Interface edits in a minibinder against human T cell receptor alpha variable 13-2

A strand tyrosine, able both to pack against side chains and to form hydrogen bonds, lay at the heart of the site on the target, human T cell receptor alpha variable 13-2. All structures and binding effects described here were predicted computationally, and none was measured.

Target sequence: ESVGLHLPTLSVQEGDNSIINCAYSNSASDYFIWYKQESGKGPQFIIDIRSNMDKRQGQRVTVLLNKTVKHLSLQIAATQPGDSAVYFCAEN

Starting minibinder, 91 residues: PSQEEVLAQVEFMIELAQQAIDDVKESDPKDAKEIIKELKKQLKKLKKRKKKVEKGKGLESPKKEAKKLLKIFKKFGLPKFQSMLLIYFSQ

The predicted pose of the binder on its target:
């Protein structure tokens, strides 16, 4: 109720970059999180971003935030078979 | 719910509480001691529940434990862990 959850799915090939997109709904949200969940396991935190930033870069992933259209993107560099999972985005 | 389901749920919450403790220790916020104390208290209760479940007892859904842990995450502003808990129990 205080967290908006959105459910994209990613299937990847080795070596390709992949982009997962999520539309969030609340223009007042100021904190955004990406998680992944492998079958039979609990969710794993990937990366977060505050609303005062447009982009945050991690080791293998980059988060892009566009507040105008309320879009959150996760880019996974050099996607590997181990990146195949269910991905969630959340807004707070 | 089955013994295995309840055990998995309790174990997930134990791991999540431990991860939150570790995260608070690393970031060392102003109220770190209070947060860790509350998380350790709940962790103790979860471990007691785990032992009962391992003996085939206490097999009701651990909804009370989940709600209490969620309240701690909300009270102390731990949205990373709040979201992980909500995702897990929404499935």
């Amino acid at each position: 109720e205080s967290v908006g959850l959105h459910l994209p799915t990613l299937s990847v090939q080795e070596g390709d970059n992949s982009i997962i997109n999520c539309a969030y709904s609340n223009s007042a949200s100021d904190y955004f999180i990406w998680y992944k969940q492998e079958s039979g396991k609990g969710p794993q935190f990937i990366i977060d971003i505050r609303s005062n930033m447009d982009k945050r870069q991690g080791q293998r992933v980059t988060v892009l935030l566009n507040k105008t259209v309320k879009h959150l993107s996760l880019q996974i560099a050099a996607t590997q078979p181990g990146d195949s999972a269910v991905y969630f985005c959340a807004e707070n | 719910p089955s013994q295995e389901e309840v055990l998995a749920q309790v174990e997930f919450m134990i791991e999540l509480a431990q991860q939150a403790i570790d995260d608070v220790k690393e970031s060392d916020p102003k109220d770190a001691k209070e947060i860790i104390k509350e998380l350790k208290k709940q962790l103790k209760k979860l471990k007691k529940r785990k032992k009962k479940v391992e003996k085939g007892k206490g097999l009701e859904s651990p909804k009370k434990e989940a709600k209490k842990l969620l309240k701690i995450f909300k009270k102390f502003g731990l949205p990373k862990f709040q979201s992980m808990l909500l995702i897990y129990f929404s499935q």

That tyrosine, target Tyr35, met binder helix 4, hydrogen bonding with Ser83 and the Lys80 backbone and packing against Met84 and Ile87. Binder Phe12, in helix 1, rested on a target loop at Gly42 and Pro43. Each design was made from, and compared with, the best sequence so far, called the parent sequence. All edits refer to binder residues.

Pro79Ile lowered predicted affinity. The proline, in helix 4, had rested against target Tyr31, whereas the edited binder could not be placed reliably. Proline's compact ring or its constraint on the backbone may have suited this spot.

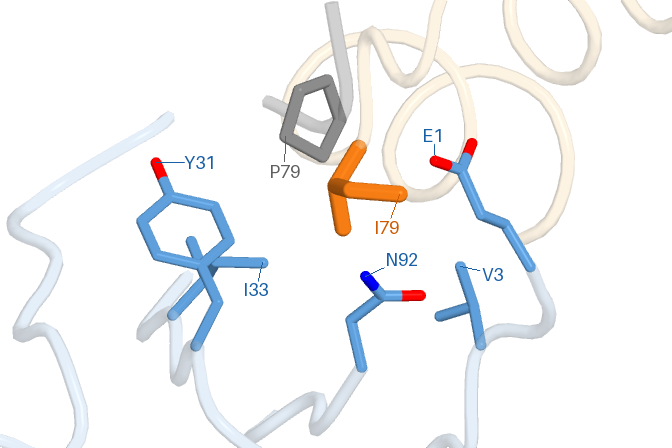
Pro79Ile near target Tyr31, Ile33 and Asn92, with the old side chain in gray, the new one in orange and target residues in blue. Dashes in these pictures mark polar contacts in a single prediction; the text goes by what most predictions agree on, which may be fewer bonds.

With Phe12Ile, predicted affinity fell. Phenylalanine had covered target Gly42 and Pro43, and no dependable binding arrangement emerged for isoleucine. A flat ring probably matched this glycine-proline surface better than a branched chain.

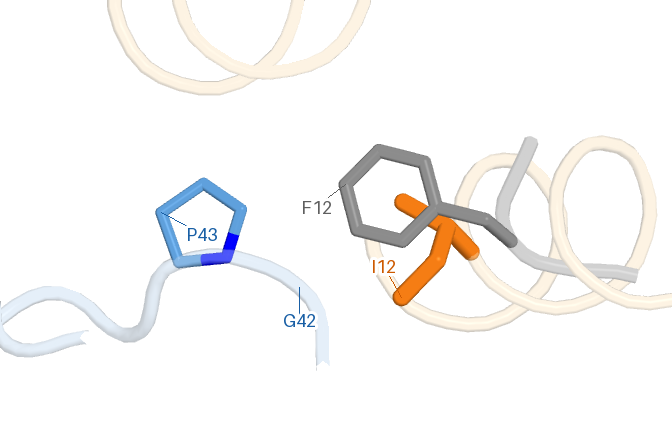
Phe12Ile beside target Gly42 and Pro43.

Phe12Val + Pro79Asp + Lys80Glu reduced predicted affinity. The original residues had touched the target at Gly42 and Pro43, at Tyr31, and at Tyr35 and Phe45, respectively, and the new complex was uncertain. Losing a ring or placing acids beside aromatic residues could each have contributed.

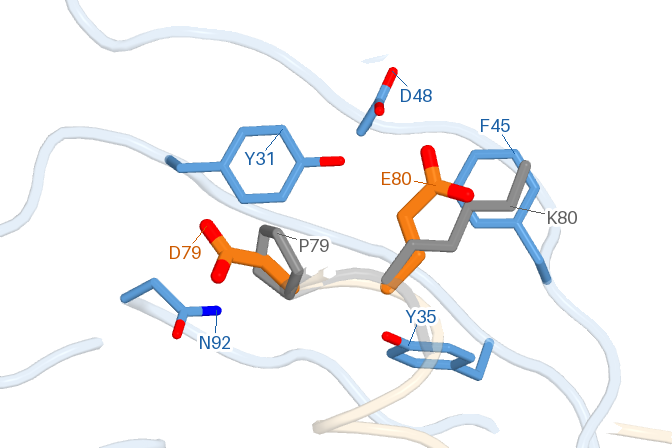
Lys80Glu and Pro79Asp, overlaid on the earlier design's pose, with target Tyr31, Tyr35, Phe45 and Asp48.

For Phe12Met + Lys74Ser + Ile87Phe, predicted affinity dropped. Ile87 had nestled among target Leu5, Tyr35, Pro43 and Phe88, while Lys74, in helix 3, had no lasting contact. Crowding at position 87 and loss of the ring at 12 were plausible causes, but the edits were not separated and the new geometry was unresolved.

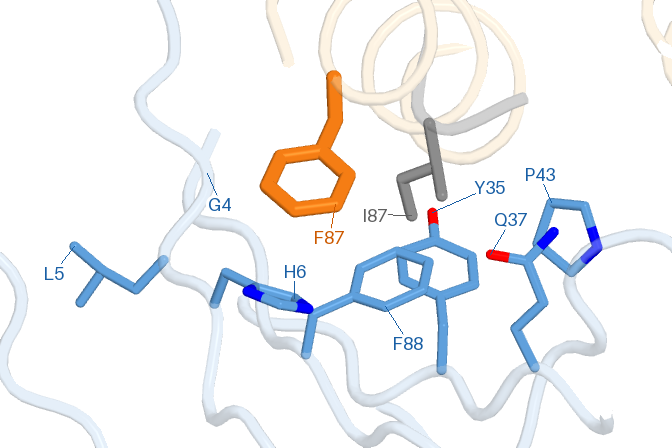
Ile87Phe among target Leu5, Tyr35, Pro43 and Phe88.

Gln91Thr brought a fall in predicted affinity. The binder's terminal glutamine had leaned on target Gln37. Threonine may have been too short to do so, although there was no reliable placement to confirm this.

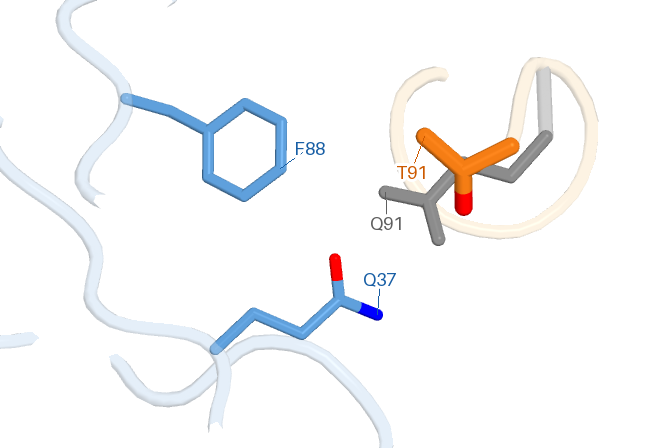
Gln91Thr with target Gln37 and Phe88.

After Lys80Phe, predicted affinity declined. Besides its backbone bond to target Tyr35, lysine had lain against Phe45. The variant's contacts could not be assigned, but a rigid ring perhaps fitted less readily than a flexible, positively charged chain.

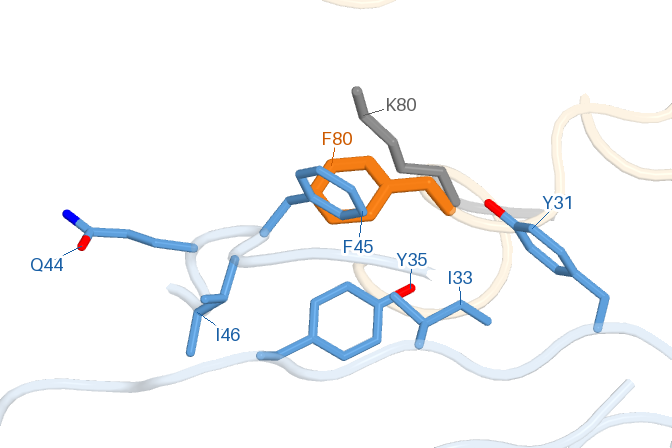
Lys80Phe, overlaid on the earlier design's pose, near target Tyr35 and Phe45.

Gln82Asn left predicted affinity essentially unchanged and was not kept. Glutamine, in helix 4, had contacted target Val3. The result suggested that its extra length mattered little, though the variant's position on the target was uncertain.

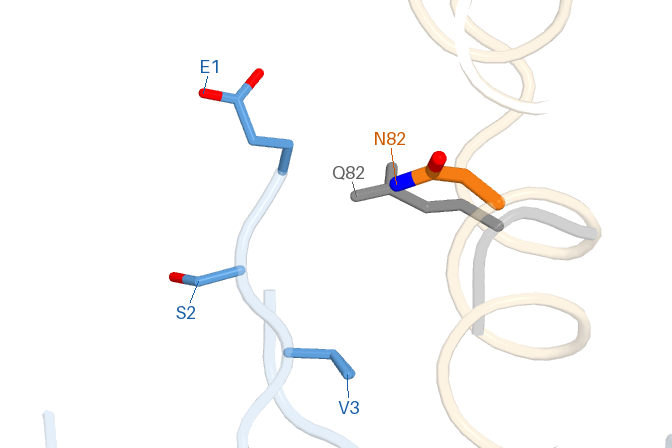
Gln82Asn near target Glu1, Ser2 and Val3.

Gln91Asp decreased predicted affinity. A short acid replaced the amide that had met target Gln37, and the complex was poorly defined. Together with the threonine result, this pointed to a preference for glutamine's reach.

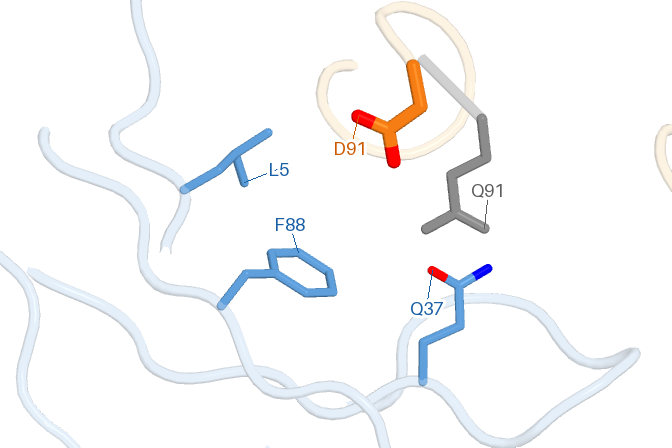
Gln91Asp with target Leu5, Gln37 and Phe88.

With Lys80Asp, predicted affinity fell. No trustworthy arrangement was obtained, but aspartate lacked the long hydrocarbon stem available to lysine for packing on target Phe45. Like phenylalanine, it also removed a positive charge, which may have mattered.

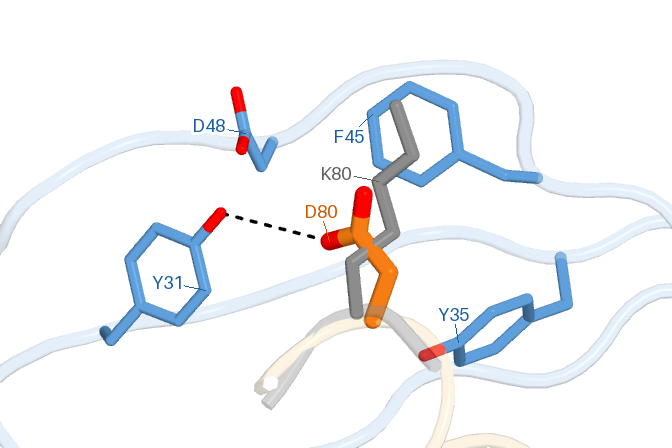
Lys80Asp near target Tyr35, Phe45 and Asp48.

Phe12Trp raised predicted affinity sharply, and this design became the parent sequence. Tryptophan preserved the packing on target Gly42 and Pro43 and added a hydrogen bond to the Pro43 backbone. Its indole, a broad ring system with an NH donor, probably explained the gain. Elsewhere, binder Tyr88 reached target Lys41, and binder Leu86 left target Val3.

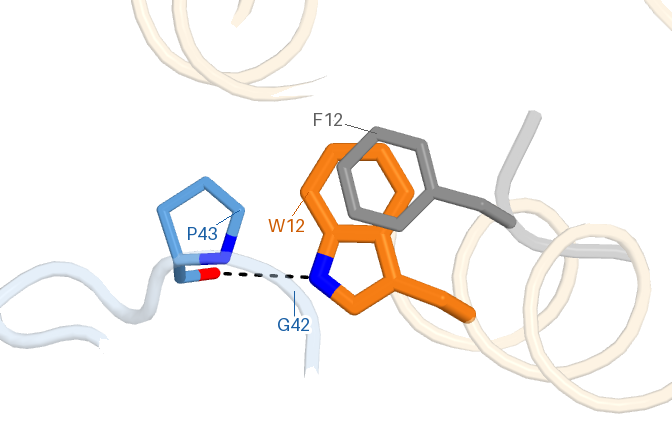
Phe12Trp beside target Gly42 and Pro43.

Trp12Lys sent predicted affinity steeply down. Tryptophan had both covered and hydrogen bonded to the target loop, and without it the binder had no well-defined position. Lysine could also donate hydrogen bonds, so a donor without the ring seemed insufficient.

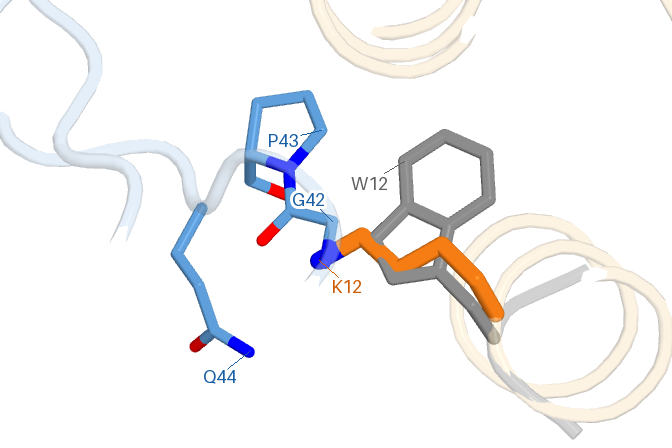
Trp12Lys, overlaid on the earlier design's pose, with target Gly42, Pro43 and Gln44.

Met84Lys caused a large fall in predicted affinity. In the parent sequence, methionine had packed against target Tyr35 and Gln44. The variant could not be placed with confidence, but burying a charge in the middle of the interface was a likely cost.

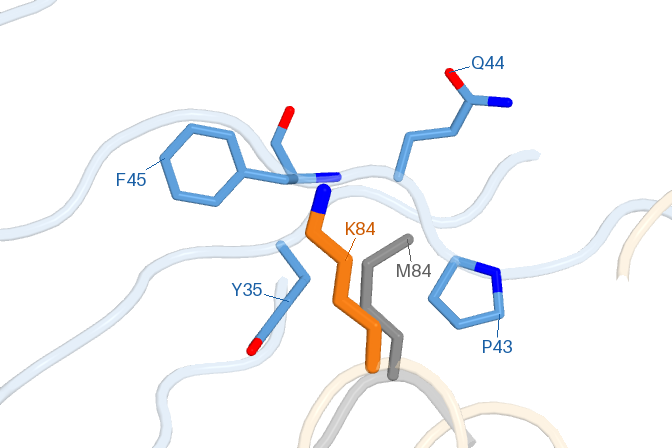
Met84Lys, overlaid on the earlier design's pose, among target Tyr35, Pro43, Gln44 and Phe45.

With Leu86Asp, predicted affinity rose greatly, and the edit joined Trp12 in the parent sequence. This helix 4 leucine no longer had a persistent contact, and aspartate only grazed target Val3. Binder Tyr88 meanwhile lost its contacts with target Lys41, Gly42 and Pro43. These changes did not explain the gain, although an acid may have suited the edge of the interface.

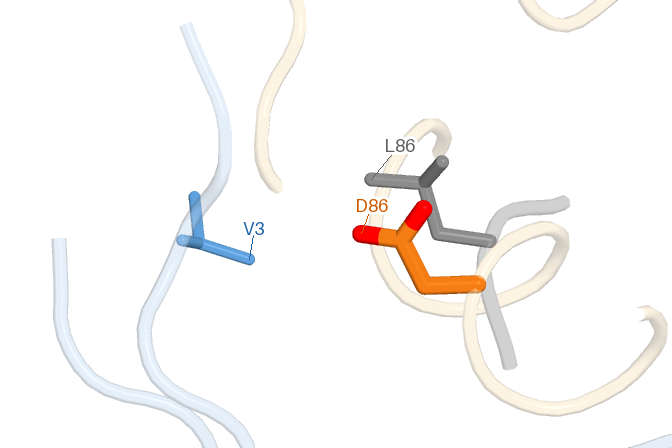
Leu86Asp near target Val3.

Gln19Leu + Gln82Arg + Gln91Ala lowered predicted affinity substantially. Position 19, in helix 1, lost a faint contact with target Gln44, and Arg82 merely brushed target Glu1 and Ser2. Alanine removed the hydrogen bond that Gln91 by then made to target Gln37. Binder Pro79 also parted from target Tyr31 and Asn92, and binder Met84 from target Pro43. A cost at position 91 agreed with earlier designs, but no edit was isolated.

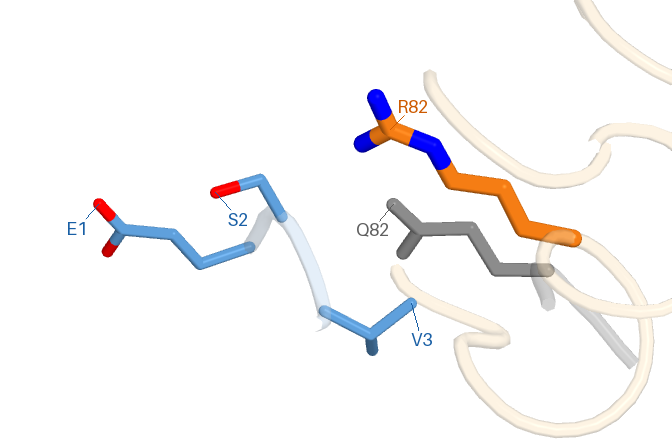
Gln82Arg near target Glu1, Ser2 and Val3.

Asp31Asn + Phe81Tyr + Ser83Phe increased predicted affinity, and all three edits entered the parent sequence. Where serine had touched only target Tyr35, Phe83 spread across Gly4, Ile33, Tyr35, Ala90, Glu91 and Asn92. Binder positions 31, in a loop, and 81, in helix 4, had no consistent target contact before or after. Filling the space over the target strands was the likeliest explanation, though Ser83Phe was never tested alone.

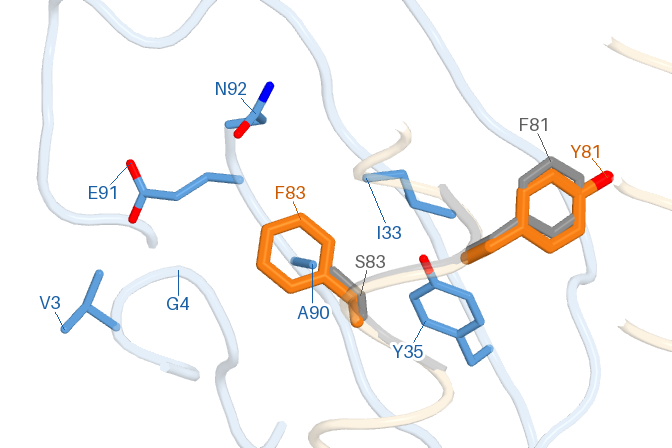
Ser83Phe and Phe81Tyr with target Gly4, Ile33, Tyr35, Ala90, Glu91 and Asn92.

After Asp86Asn, predicted affinity fell sharply. Aspartate had settled against target Ser2, whereas asparagine held no stable contact. New packing of binder Phe83 on target Glu1, and of binder Tyr88 on target Lys41 and Gly42, did not compensate. Since both leucine and the similarly sized asparagine fared much worse than aspartate, the negative charge appeared important.

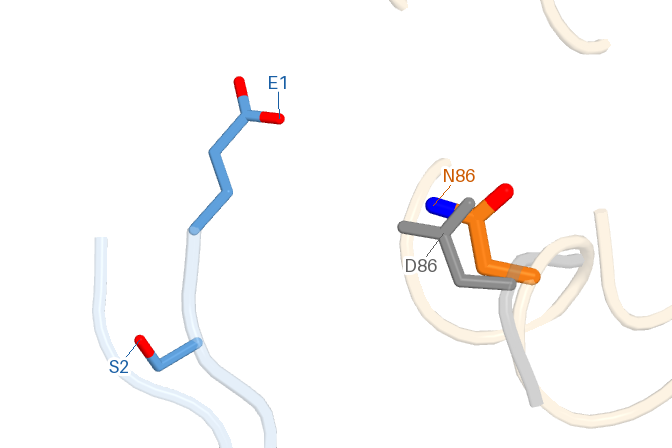
Asp86Asn near target Glu1 and Ser2.

Glu15Ser made little difference to predicted affinity, so the parent sequence stayed as it was. The glutamate, in helix 1, had only skimmed target Gln44. Serine lost that contact, which was apparently dispensable.

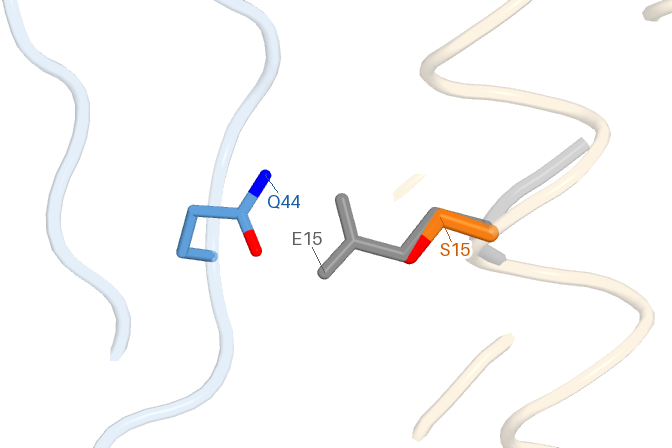
Glu15Ser near target Gln44.

Trp12Gln + Lys80Val + Phe83Ile produced a steep drop in predicted affinity. The edits removed the rings covering the target's Gly42–Pro43 loop and the strands around Tyr35, and shortened the side chain on target Phe45. No reliable complex emerged, and the loss could not be divided among them.

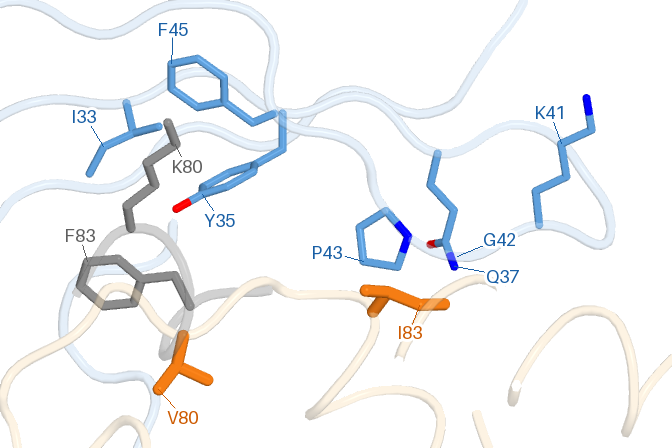
Phe83Ile and Lys80Val, overlaid on the earlier design's pose, with target Ile33, Tyr35, Pro43 and Phe45.

The best design overall carried Phe12Trp + Asp31Asn + Phe81Tyr + Ser83Phe + Leu86Asp. Its predicted affinity was far above that of the start, and its interface was modelled with confidence.

Final sequence: PSQEEVLAQVEWMIELAQQAIDDVKESDPKNAKEIIKELKKQLKKLKKRKKKVEKGKGLESPKKEAKKLLKIFKKFGLPKYQFMLDIYFSQ

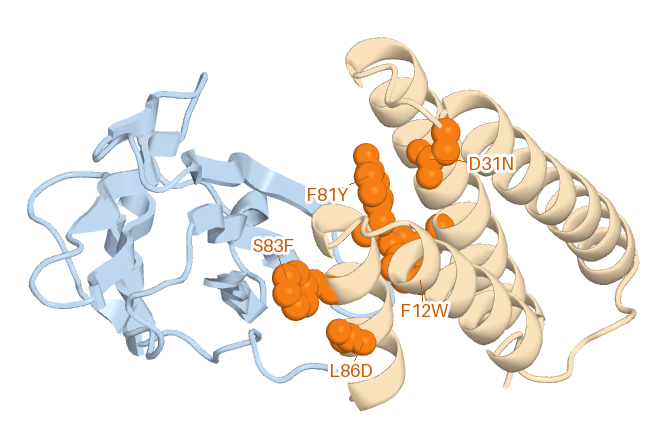
The whole final complex, with the target in pale blue, the binder in pale orange and side chains that differ from the start as orange spheres.

The predictions favored a binder with tryptophan at position 12, covering the target's Gly42–Pro43 loop and hydrogen bonding to its backbone, and with a hydrophobic helix face around target Tyr35. That face comprised binder Met84, Ile87 and Phe83, the last supported only by combined edits. Around it, the preferred binder residues were Pro79 against target Tyr31 and Asn92, and Lys80 along target Phe45 with its backbone bonded to Tyr35. At the edge, aspartate was strongly favored at binder position 86, near target Ser2. Glutamine was also preferred at 91, although it was not among the final design's main contacts.

The predictions argued against nonaromatic residues at binder position 12, isoleucine at 79, phenylalanine or aspartate at 80, lysine at 84, neutral replacements at 86 and shorter side chains at 91. The peripheral edits Glu15Ser and Gln82Asn were tolerated but offered no predicted gain.